# Fitting a nanobody to a DUF1653 protein

The target is a DUF1653 domain-containing protein from a Candidatus Dojkabacteria bacterium. Its sequence, possibly one domain of the full protein, is: MKKSYEELQILLTNASEQIKLGSYWTHYKNPNKKYEIKDLVIIEETEKVGIVYESEDNPGIKFLRPFEEFFEDVEFEEKIIKRFRPLS

The binding site spans helices, strands and loops. The binder, a 120-residue nanobody, starts as: EVQLAESGGGLVEPGGSLRLSCAASGRINGIFNSGWGRQAPGKQRELVATINFLGRARYVDSVKGRFTISRDNAKNTVYLQMNSLKPEDTAVYYCNAYYSSSPGSIEDSWGQGTQVTVSS

Co-folded model of the target and the binder:
């Protein structure tokens, strides 16, 4: 059954309390590059929160990743590390 | 800031089992990931198991199939079930939380550690 508009707004509000728009993050594969959080959206097909972010070096191209994947730990070079880490 | 309290370490024979617990307390707006790292003598601390807020677990290859991480959200507690322990698992084990402490503030915190020694 599809979530109501009110339920979707609660999901967005909860996400906004945890990650701040305009904040900068690094990705584990390219720690020298910075990504800015541009928006929080509902991914229509899953009805889950997505994080929209943009590389500082390539303005105009935005990426979308589900909230849980953005904060996910990943295996990299036989270690478990954070996919994204906040700057400042 | 969150306080992370580990327990359950000790001395165990090879092949034995231990269950570690980590209770989280203090100001927590939301927990993204919880985990366990370990630091053997002369080595750097490294994560060995993590669990995200949806319950998806990750393990390094050296512990896959032997360790199981789980979480009890009602108690803000994370567990590490360690089976088939080997001498190379000997280390201080540290609880980890990657969490929001307040709106817009994100922290990566570690506990004080609990010793696990695997020796005959």
């Amino acid at each position: 059954m599809k979530k109501s508009y009110e339920e979707l707004q609660i999901l967005l509000t909860n996400a906004s309390e945890q990650i701040k728009l305009g904040s900068y993050w690094t990705h584990y594969k390219n720690p020298n590059k910075k990504y800015e959080i541009k928006d929080l959206v509902i991914i229509e097909e899953t009805e889950k929160v997505g994080i929209v972010y943009e590389s500082e070096d390539n303005p105009g191209i935005k990426f979308l990743r589900p909230f849980e994947e953005f904060f996910e730990d990943v295996e990299f070079e036989e270690k478990i590390i954070k996919r994204f880490r906040p700057l400042s | 800031e969150v306080q992370l309290a580990e327990s359950g370490g000790g001395l165990v024979e090879p092949g034995g089992s231990l269950r570690l617990s980590c209770a989280a307390s203090g100001r927590i707006n939301g927990i993204f990931n919880s985990g366990w790292g370990r630091q053997a003598p002369g080595k750097q601390r490294e994560l060995v198991a993590t669990i995200n807020f949806l319950g998806r677990a990750r393990y390094v290859d050296s512990v896959k199939g032997r360790f199981t991480i789980s979480r009890d959200n009602a108690k803000n507690t994370v567990y590490l079930q360690m089976n088939s322990l080997k001498p190379e698992d000997t280390a201080v084990y540290y609880c980890n939380a990657y969490y929001s402490s307040s709106p817009g503030s994100i922290e990566d915190s570690w506990g004080q550690g609990t010793q696990v020694t695997v020796s005959s």

On the target, helices supply E17, Q18, F67, E68 and F71, a loop supplies E72, and strands supply W25, D73, I80, K82, R85 and P86. The nanobody meets them with its binding loops, CDR1, CDR2 and CDR3, and part of its framework. Numbering runs sequentially along each chain and follows no antibody scheme.

All structures here are computed, and every verdict on binding is a prediction drawn from a modeled interface, not a measurement. Each round mutates the working design, meaning the best binder so far.

## CDR3 and its partner loops

Would P103N with S105N be expected to raise or lower binding relative to the starting nanobody? Raise it, most likely. The binder's P103 rests against target E17, whereas neither new asparagine holds a steady target contact. Nearby, binder S100 gains a hydrogen bond to the backbone of target Q18. Removing a rigid proline may let CDR3 settle differently, though neither mutation can be credited alone. Both enter the working design.

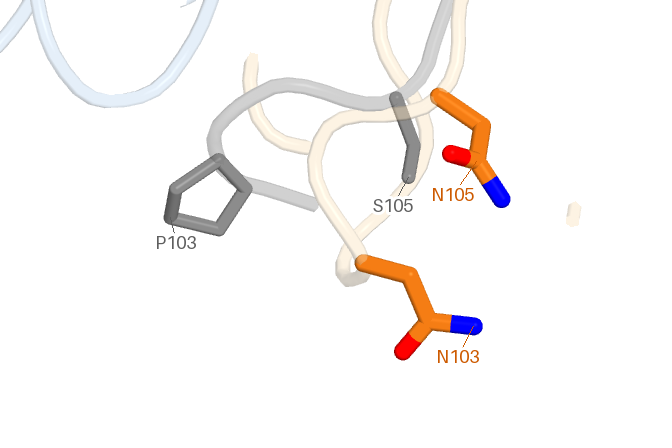
P103N and S105N, with the old binder laid onto the new pose, old side chains gray and new ones orange; target residues, otherwise blue, are too distant to draw. The close-ups each come from a single predicted structure, whose polar contacts are dashed; a bond that most other predictions lack is treated as absent in the text.

Hypothetically, would L54P with D108M make this binder better or worse? Far worse, by prediction. Beforehand, binder L54 lies against target E68 and binder D108 just grazes target K82. The variant cannot be placed reliably on the target, so its contacts are unknown. Proline may distort CDR2, and methionine removes a negative charge near a positive patch.

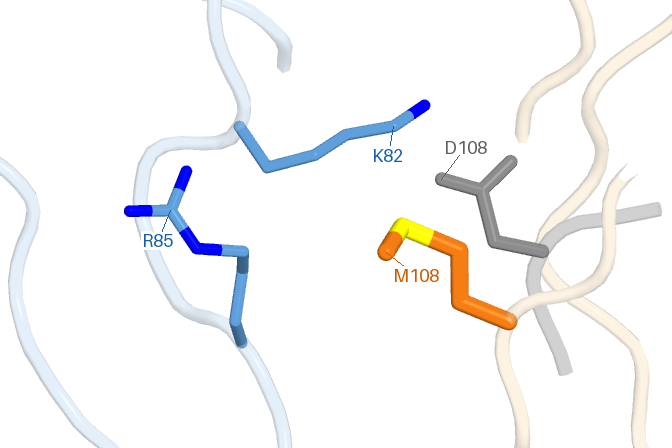
D108M beside target K82 and R85.

Should the combination of F53Y, Y98G and G104N be avoided? Yes, predicted binding drops sharply, and no convincing complex emerges. In the working design, F53 presses on target F67 and E68, while binder Y98 leans on target K82 and hydrogen-bonds to the backbone of target F84. Binder G104 only skims the surface. Glycine at 98 would give up considerable packing, but the added hydroxyl at 53 or side chain at 104 could also contribute.

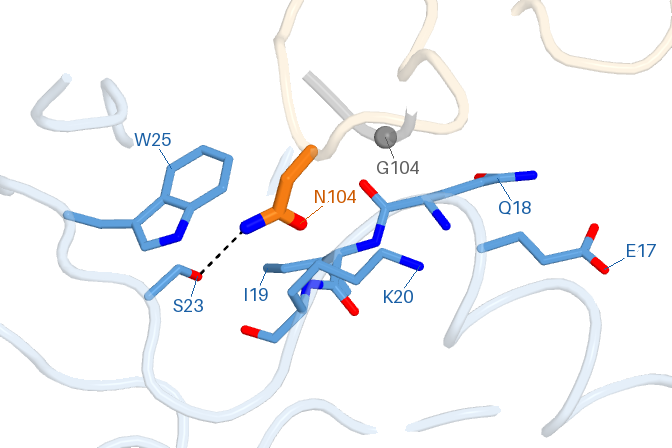
G104N with target residues including E17, Q18, K20 and W25.

Is binding preserved in the variant carrying N33R and T50H? No, it is predicted to be greatly reduced, with no dependable binding position. The binder's N33 and T50 both hydrogen-bond to target D73, and N33 also bonds to the backbone of target F71. Arginine looks attractive beside an aspartate, but both replacements are bulkier and may not fit where short polar groups do.

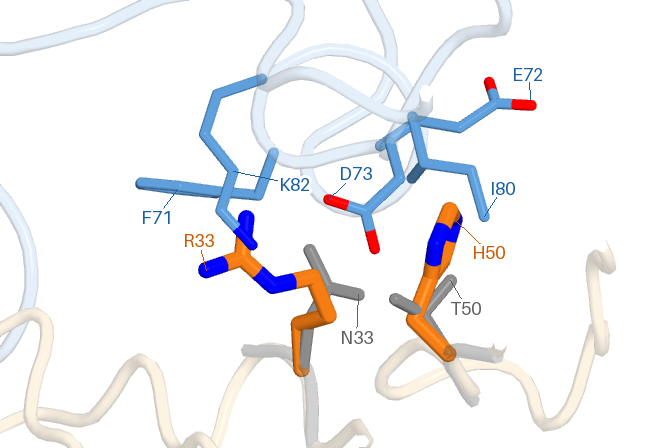
N33R and T50H laid onto the earlier pose, near target F71, D73 and K82.

Where do G30F, Y98L and I106V together belong: stronger binder, weaker binder or no change? Stronger binder, the prediction says. Binder F30 now packs against target Q18, which glycine hardly reaches. Binder L98 gives up tyrosine's hydrogen bond but contacts target P86 as well as K82, and binder V106 keeps the contacts with target W25 and P86.

Elsewhere, target K82 gains a hydrogen bond from binder N96 and a salt bridge from binder D108. Binder N33 lets go of target D73, and binder S100 loses its backbone hydrogen bond. Smaller CDR3 side chains may let the loop close around the lysine, though the individual effects are inseparable. All three mutations carry forward.

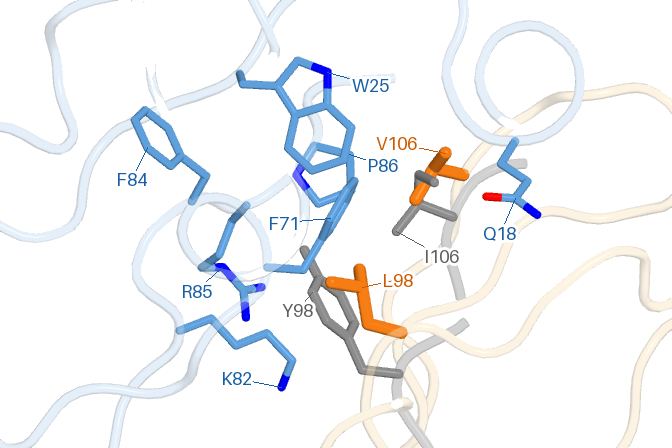
Y98L and I106V among target residues including W25, F71, K82 and P86.

## Charged patches and aromatic packing

Would F30L with R58Y be expected to raise or lower binding against this new working design? Lower it, most likely. Binder L30 still touches target Q18, to which binder S100 gains a hydrogen bond. However, binder R58 forms a salt bridge with target E72 and both packs and hydrogen-bonds at target D73, whereas tyrosine merely brushes them. A neutral ring probably suits this acidic patch less than a flexible, positive side chain.

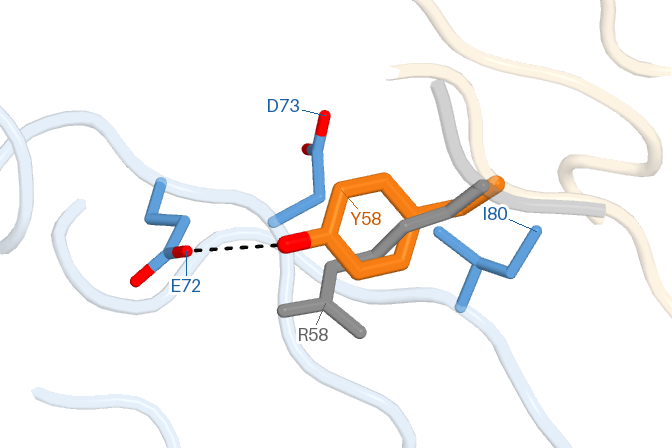
R58Y beside target E72, D73 and I80.

Would L98I with D108L make for a better binder or a worse one? Much worse in the model, which finds no trustworthy arrangement. Binder D108 now forms salt bridges with target K82 and R85, which leucine cannot replace. Isoleucine branches closer to the backbone than leucine and might also disturb the fit of binder position 98 against target K82 and P86.

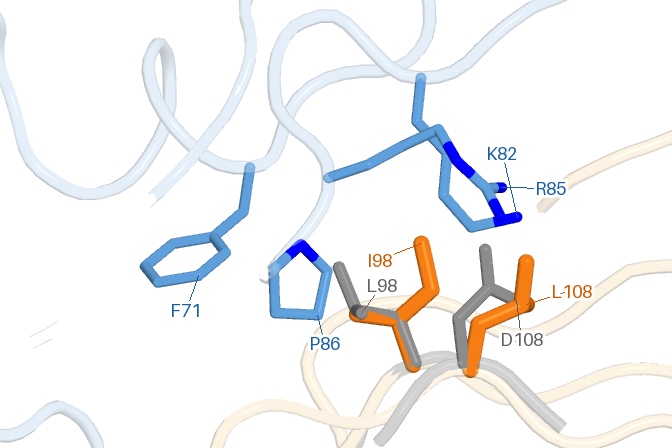
L98I and D108L laid onto the earlier pose, with target F71, K82, R85 and P86.

Is F53V with S100L a pairing to avoid? Yes, computed binding falls steeply and the binder's placement becomes uncertain. Valine may be too short to cover target F67 and E68 as binder F53 does. Meanwhile, the binder's small S100 already sits against target Q18, so leucine could crowd that spot.

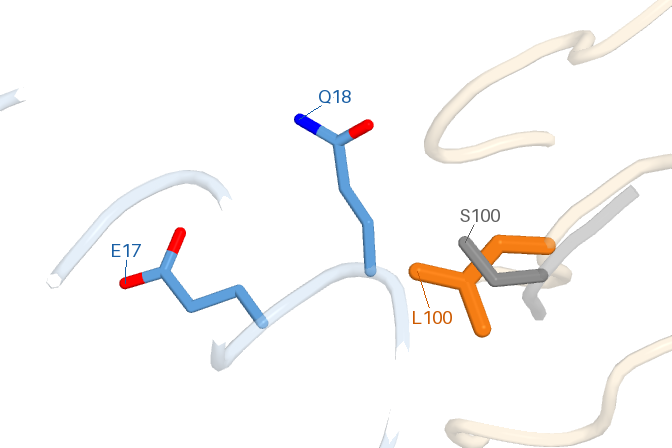
S100L beside target E17 and Q18.

Does binding hold up under T50V, N96G and N105G? No, a large loss is predicted, and the complex has no reliable geometry. Valine resembles threonine in shape but lacks the hydroxyl that lets binder T50 bond to target D73. Glycine likewise removes the amide of binder N96, a hydrogen-bond partner of target K82. Binder N105 scarcely meets target K20, so the lost polar pairings are the likelier explanation.

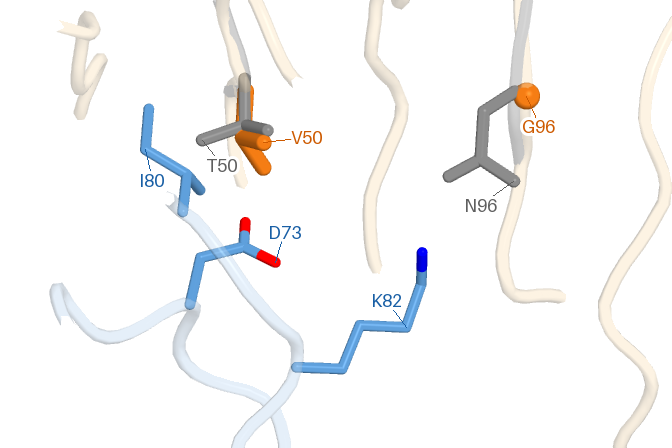
T50V and N96G laid onto the earlier pose, with target D73, I80 and K82.

Stronger, weaker or unchanged: which describes N96V with G104Q? Far weaker, by prediction, again without a credible docking position. Valine cannot reproduce the hydrogen bond from binder N96 to target K82. Binder G104 makes only glancing contact with target E17 and K20, but glycine permits backbone turns that glutamine may resist, so either mutation could be responsible.

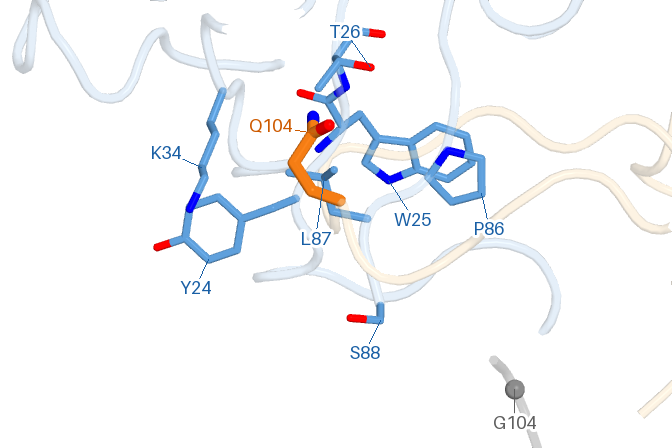
G104Q laid onto the earlier pose, near target residues including W25, T26 and P86.

Are F32G, G104N and D108T together expected to raise or lower binding? Lower it, most likely by a wide margin, and the variant's contacts cannot be read with confidence. Binder F32 nestles against target Q18, F67 and F71, an aromatic fit that glycine cannot supply. Threonine at 108 also removes the charge facing target K82 and R85, so separate parts of the interface may suffer at once.

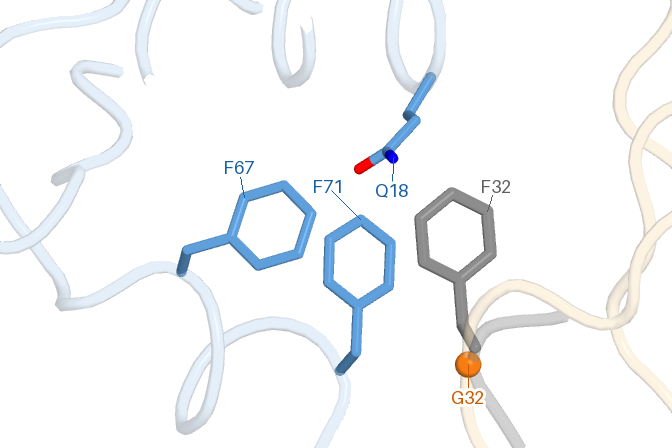
F32G laid onto the earlier pose, with target Q18, F67 and F71.

## CDR1 and CDR2 along the helices and acidic patch

Would L54Q, R58S and Y59L leave the binder better or worse? Worse, according to the prediction. Binder Q54 only grazes target E68, where leucine packs. Binder S58 loses arginine's contacts with target E72 and D73, and position 59 stays marginal with either side chain. Binder D108 picks up contact with target P86, apparently too little to offset a looser CDR2.

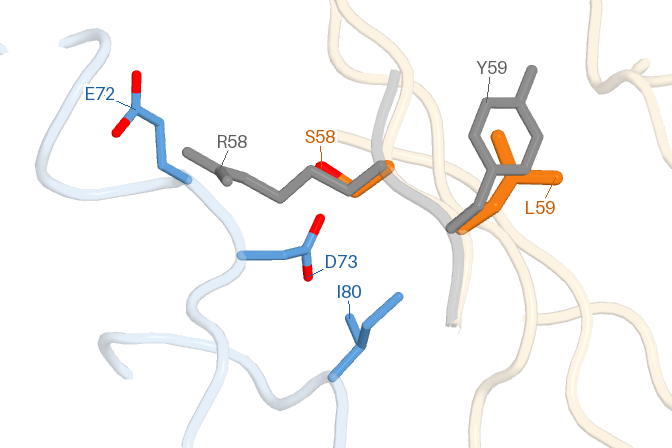
R58S and Y59L near target E72, D73 and I80.

Should N33S with F53M be avoided? Not necessarily; the pair is predicted to be about neutral. Binder position 33 trades a hydrogen bond to the backbone of target F71 for one to target D73. Binder M53 keeps contact with target E68 and meets target F71 in place of F67, suggesting that a long hydrophobic chain can stand in for the ring. The working design stays as it is.

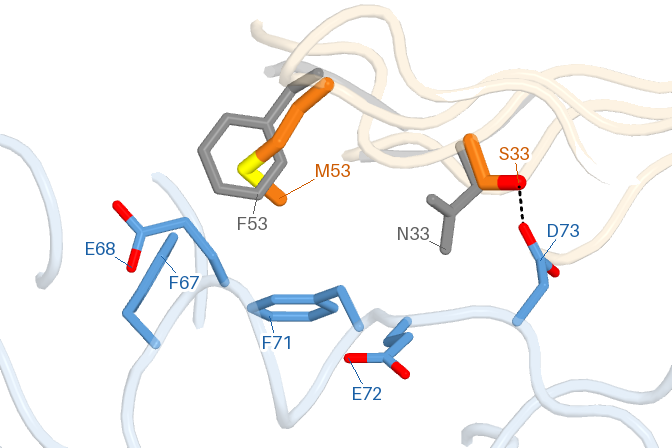
F53M and N33S with target F67, E68, F71, E72 and D73.

Is binding preserved with N29I and R58K? Preserved and improved, by prediction. Binder I29 loses asparagine's hydrogen bond to the backbone of target E17. Binder K58 still lies against target D73, but without arginine's hydrogen bond there or its salt bridge to target E72. These contacts do not explain the gain, although lysine does keep a positive charge by the acidic patch. Both mutations join the working design.

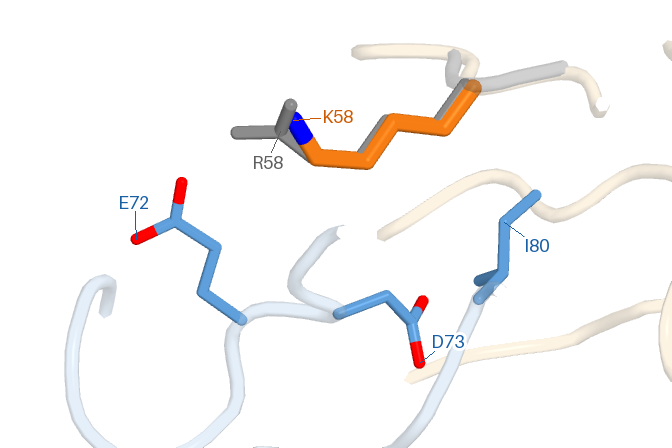
R58K beside target E72, D73 and I80.

Which bin takes F30H with L54I: stronger binder, weaker binder or no change? Weaker binder, as modeled. Binder H30 still meets target Q18 and binder I54 still meets target E68, so the contacts alone offer no explanation. A more polar ring or a differently branched chain may simply fit less closely.

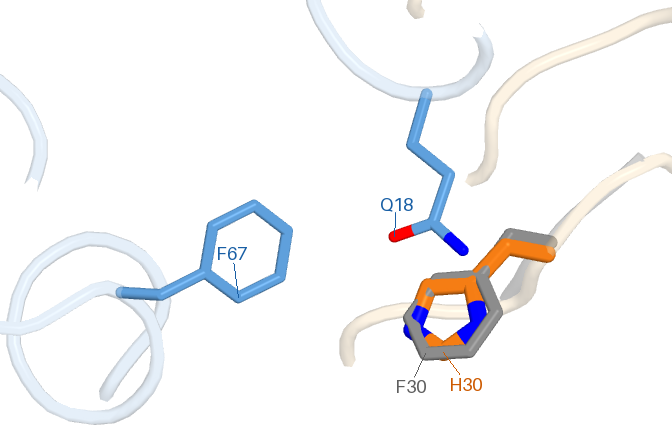
F30H beside target Q18 and F67.

Would N33Q with K58N be expected to raise or lower binding? Lower it, most likely, and substantially. Binder Q33 bonds to target D73 instead of the backbone of target F71, while binder N58 hardly reaches D73. New contacts from binder L98 to target F71 and binder V106 to target I19 do not compensate. Serine at 33 makes the same switch in a neutral round, which points toward lysine's lost length and charge, or glutamine's extra bulk.

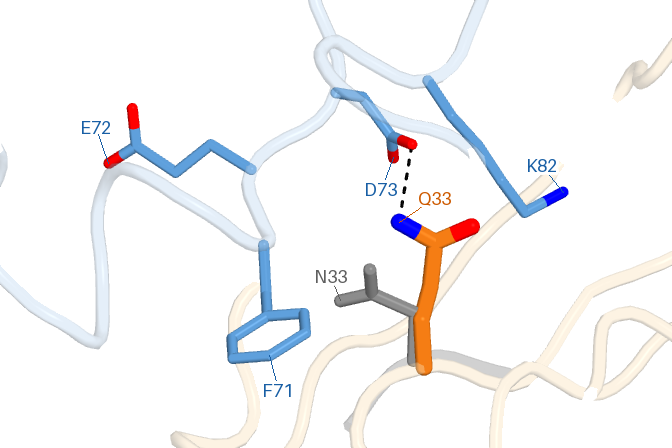
N33Q among target F71, E72, D73 and K82.

Hypothetically, would the nanobody hold its target more tightly or less with L54F and N103D? Far less tightly, the model predicts. Binder F54 retains contact with target E68, and binder D103 loses asparagine's faint touch on target K20. Such small contact changes do not account for so large a drop, though the bulkier ring or added negative charge may play a part.

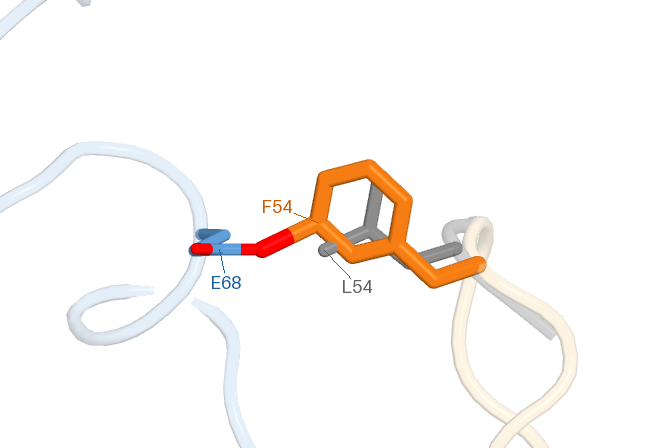
L54F beside target E68.

## The whole interface

The best design is the working design established by N29I and R58K, which also carries G30F, Y98L, P103N, S105N and I106V. It is predicted to bind far better than the starting nanobody, and its interface is modeled with confidence.

Its sequence is: EVQLAESGGGLVEPGGSLRLSCAASGRIIFIFNSGWGRQAPGKQRELVATINFLGRAKYVDSVKGRFTISRDNAKNTVYLQMNSLKPEDTAVYYCNALYSSSNGNVEDSWGQGTQVTVSS

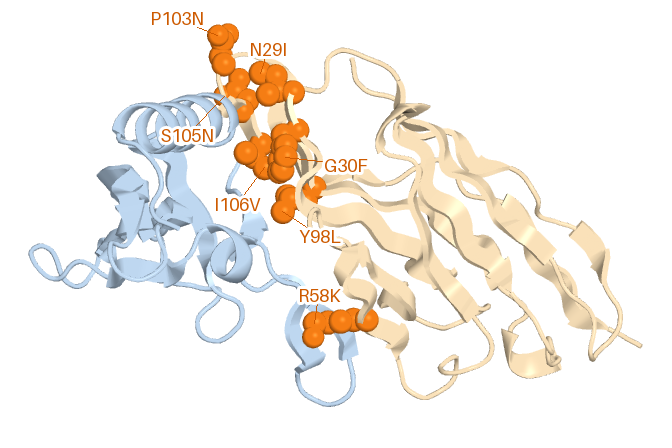
The final complex, with the target pale blue, the binder pale orange and side chains that differ from the start as orange spheres.

What does this target want from a binder? Along its helices, the predictions favor hydrophobic cover: binder F30 on target Q18, binder F32 against target Q18, F67 and F71, and binder F53 and L54 around target E68. Methionine at 53 is tolerated alongside N33S. On the strands, they favor aliphatic side chains, with binder L98 and V106 around target P86 and the unvaried framework residues L47 and V60 on target I80.

Near target D73, the predictions favor compact polar residues at binder positions 33 and 50 and a long, positive one at 58. Opposite target K82 and R85, they favor a hydrogen-bonding asparagine at binder position 96 and a negative aspartate at 108.

They disfavor enlarging binder residues 33 and 50, sharply shrinking 32 or 53, replacing L54 or G104, and removing the polar or charged groups at 50, 58, 96 and 108. Because every round combines mutations, each of these preferences is an inference from groups of changes.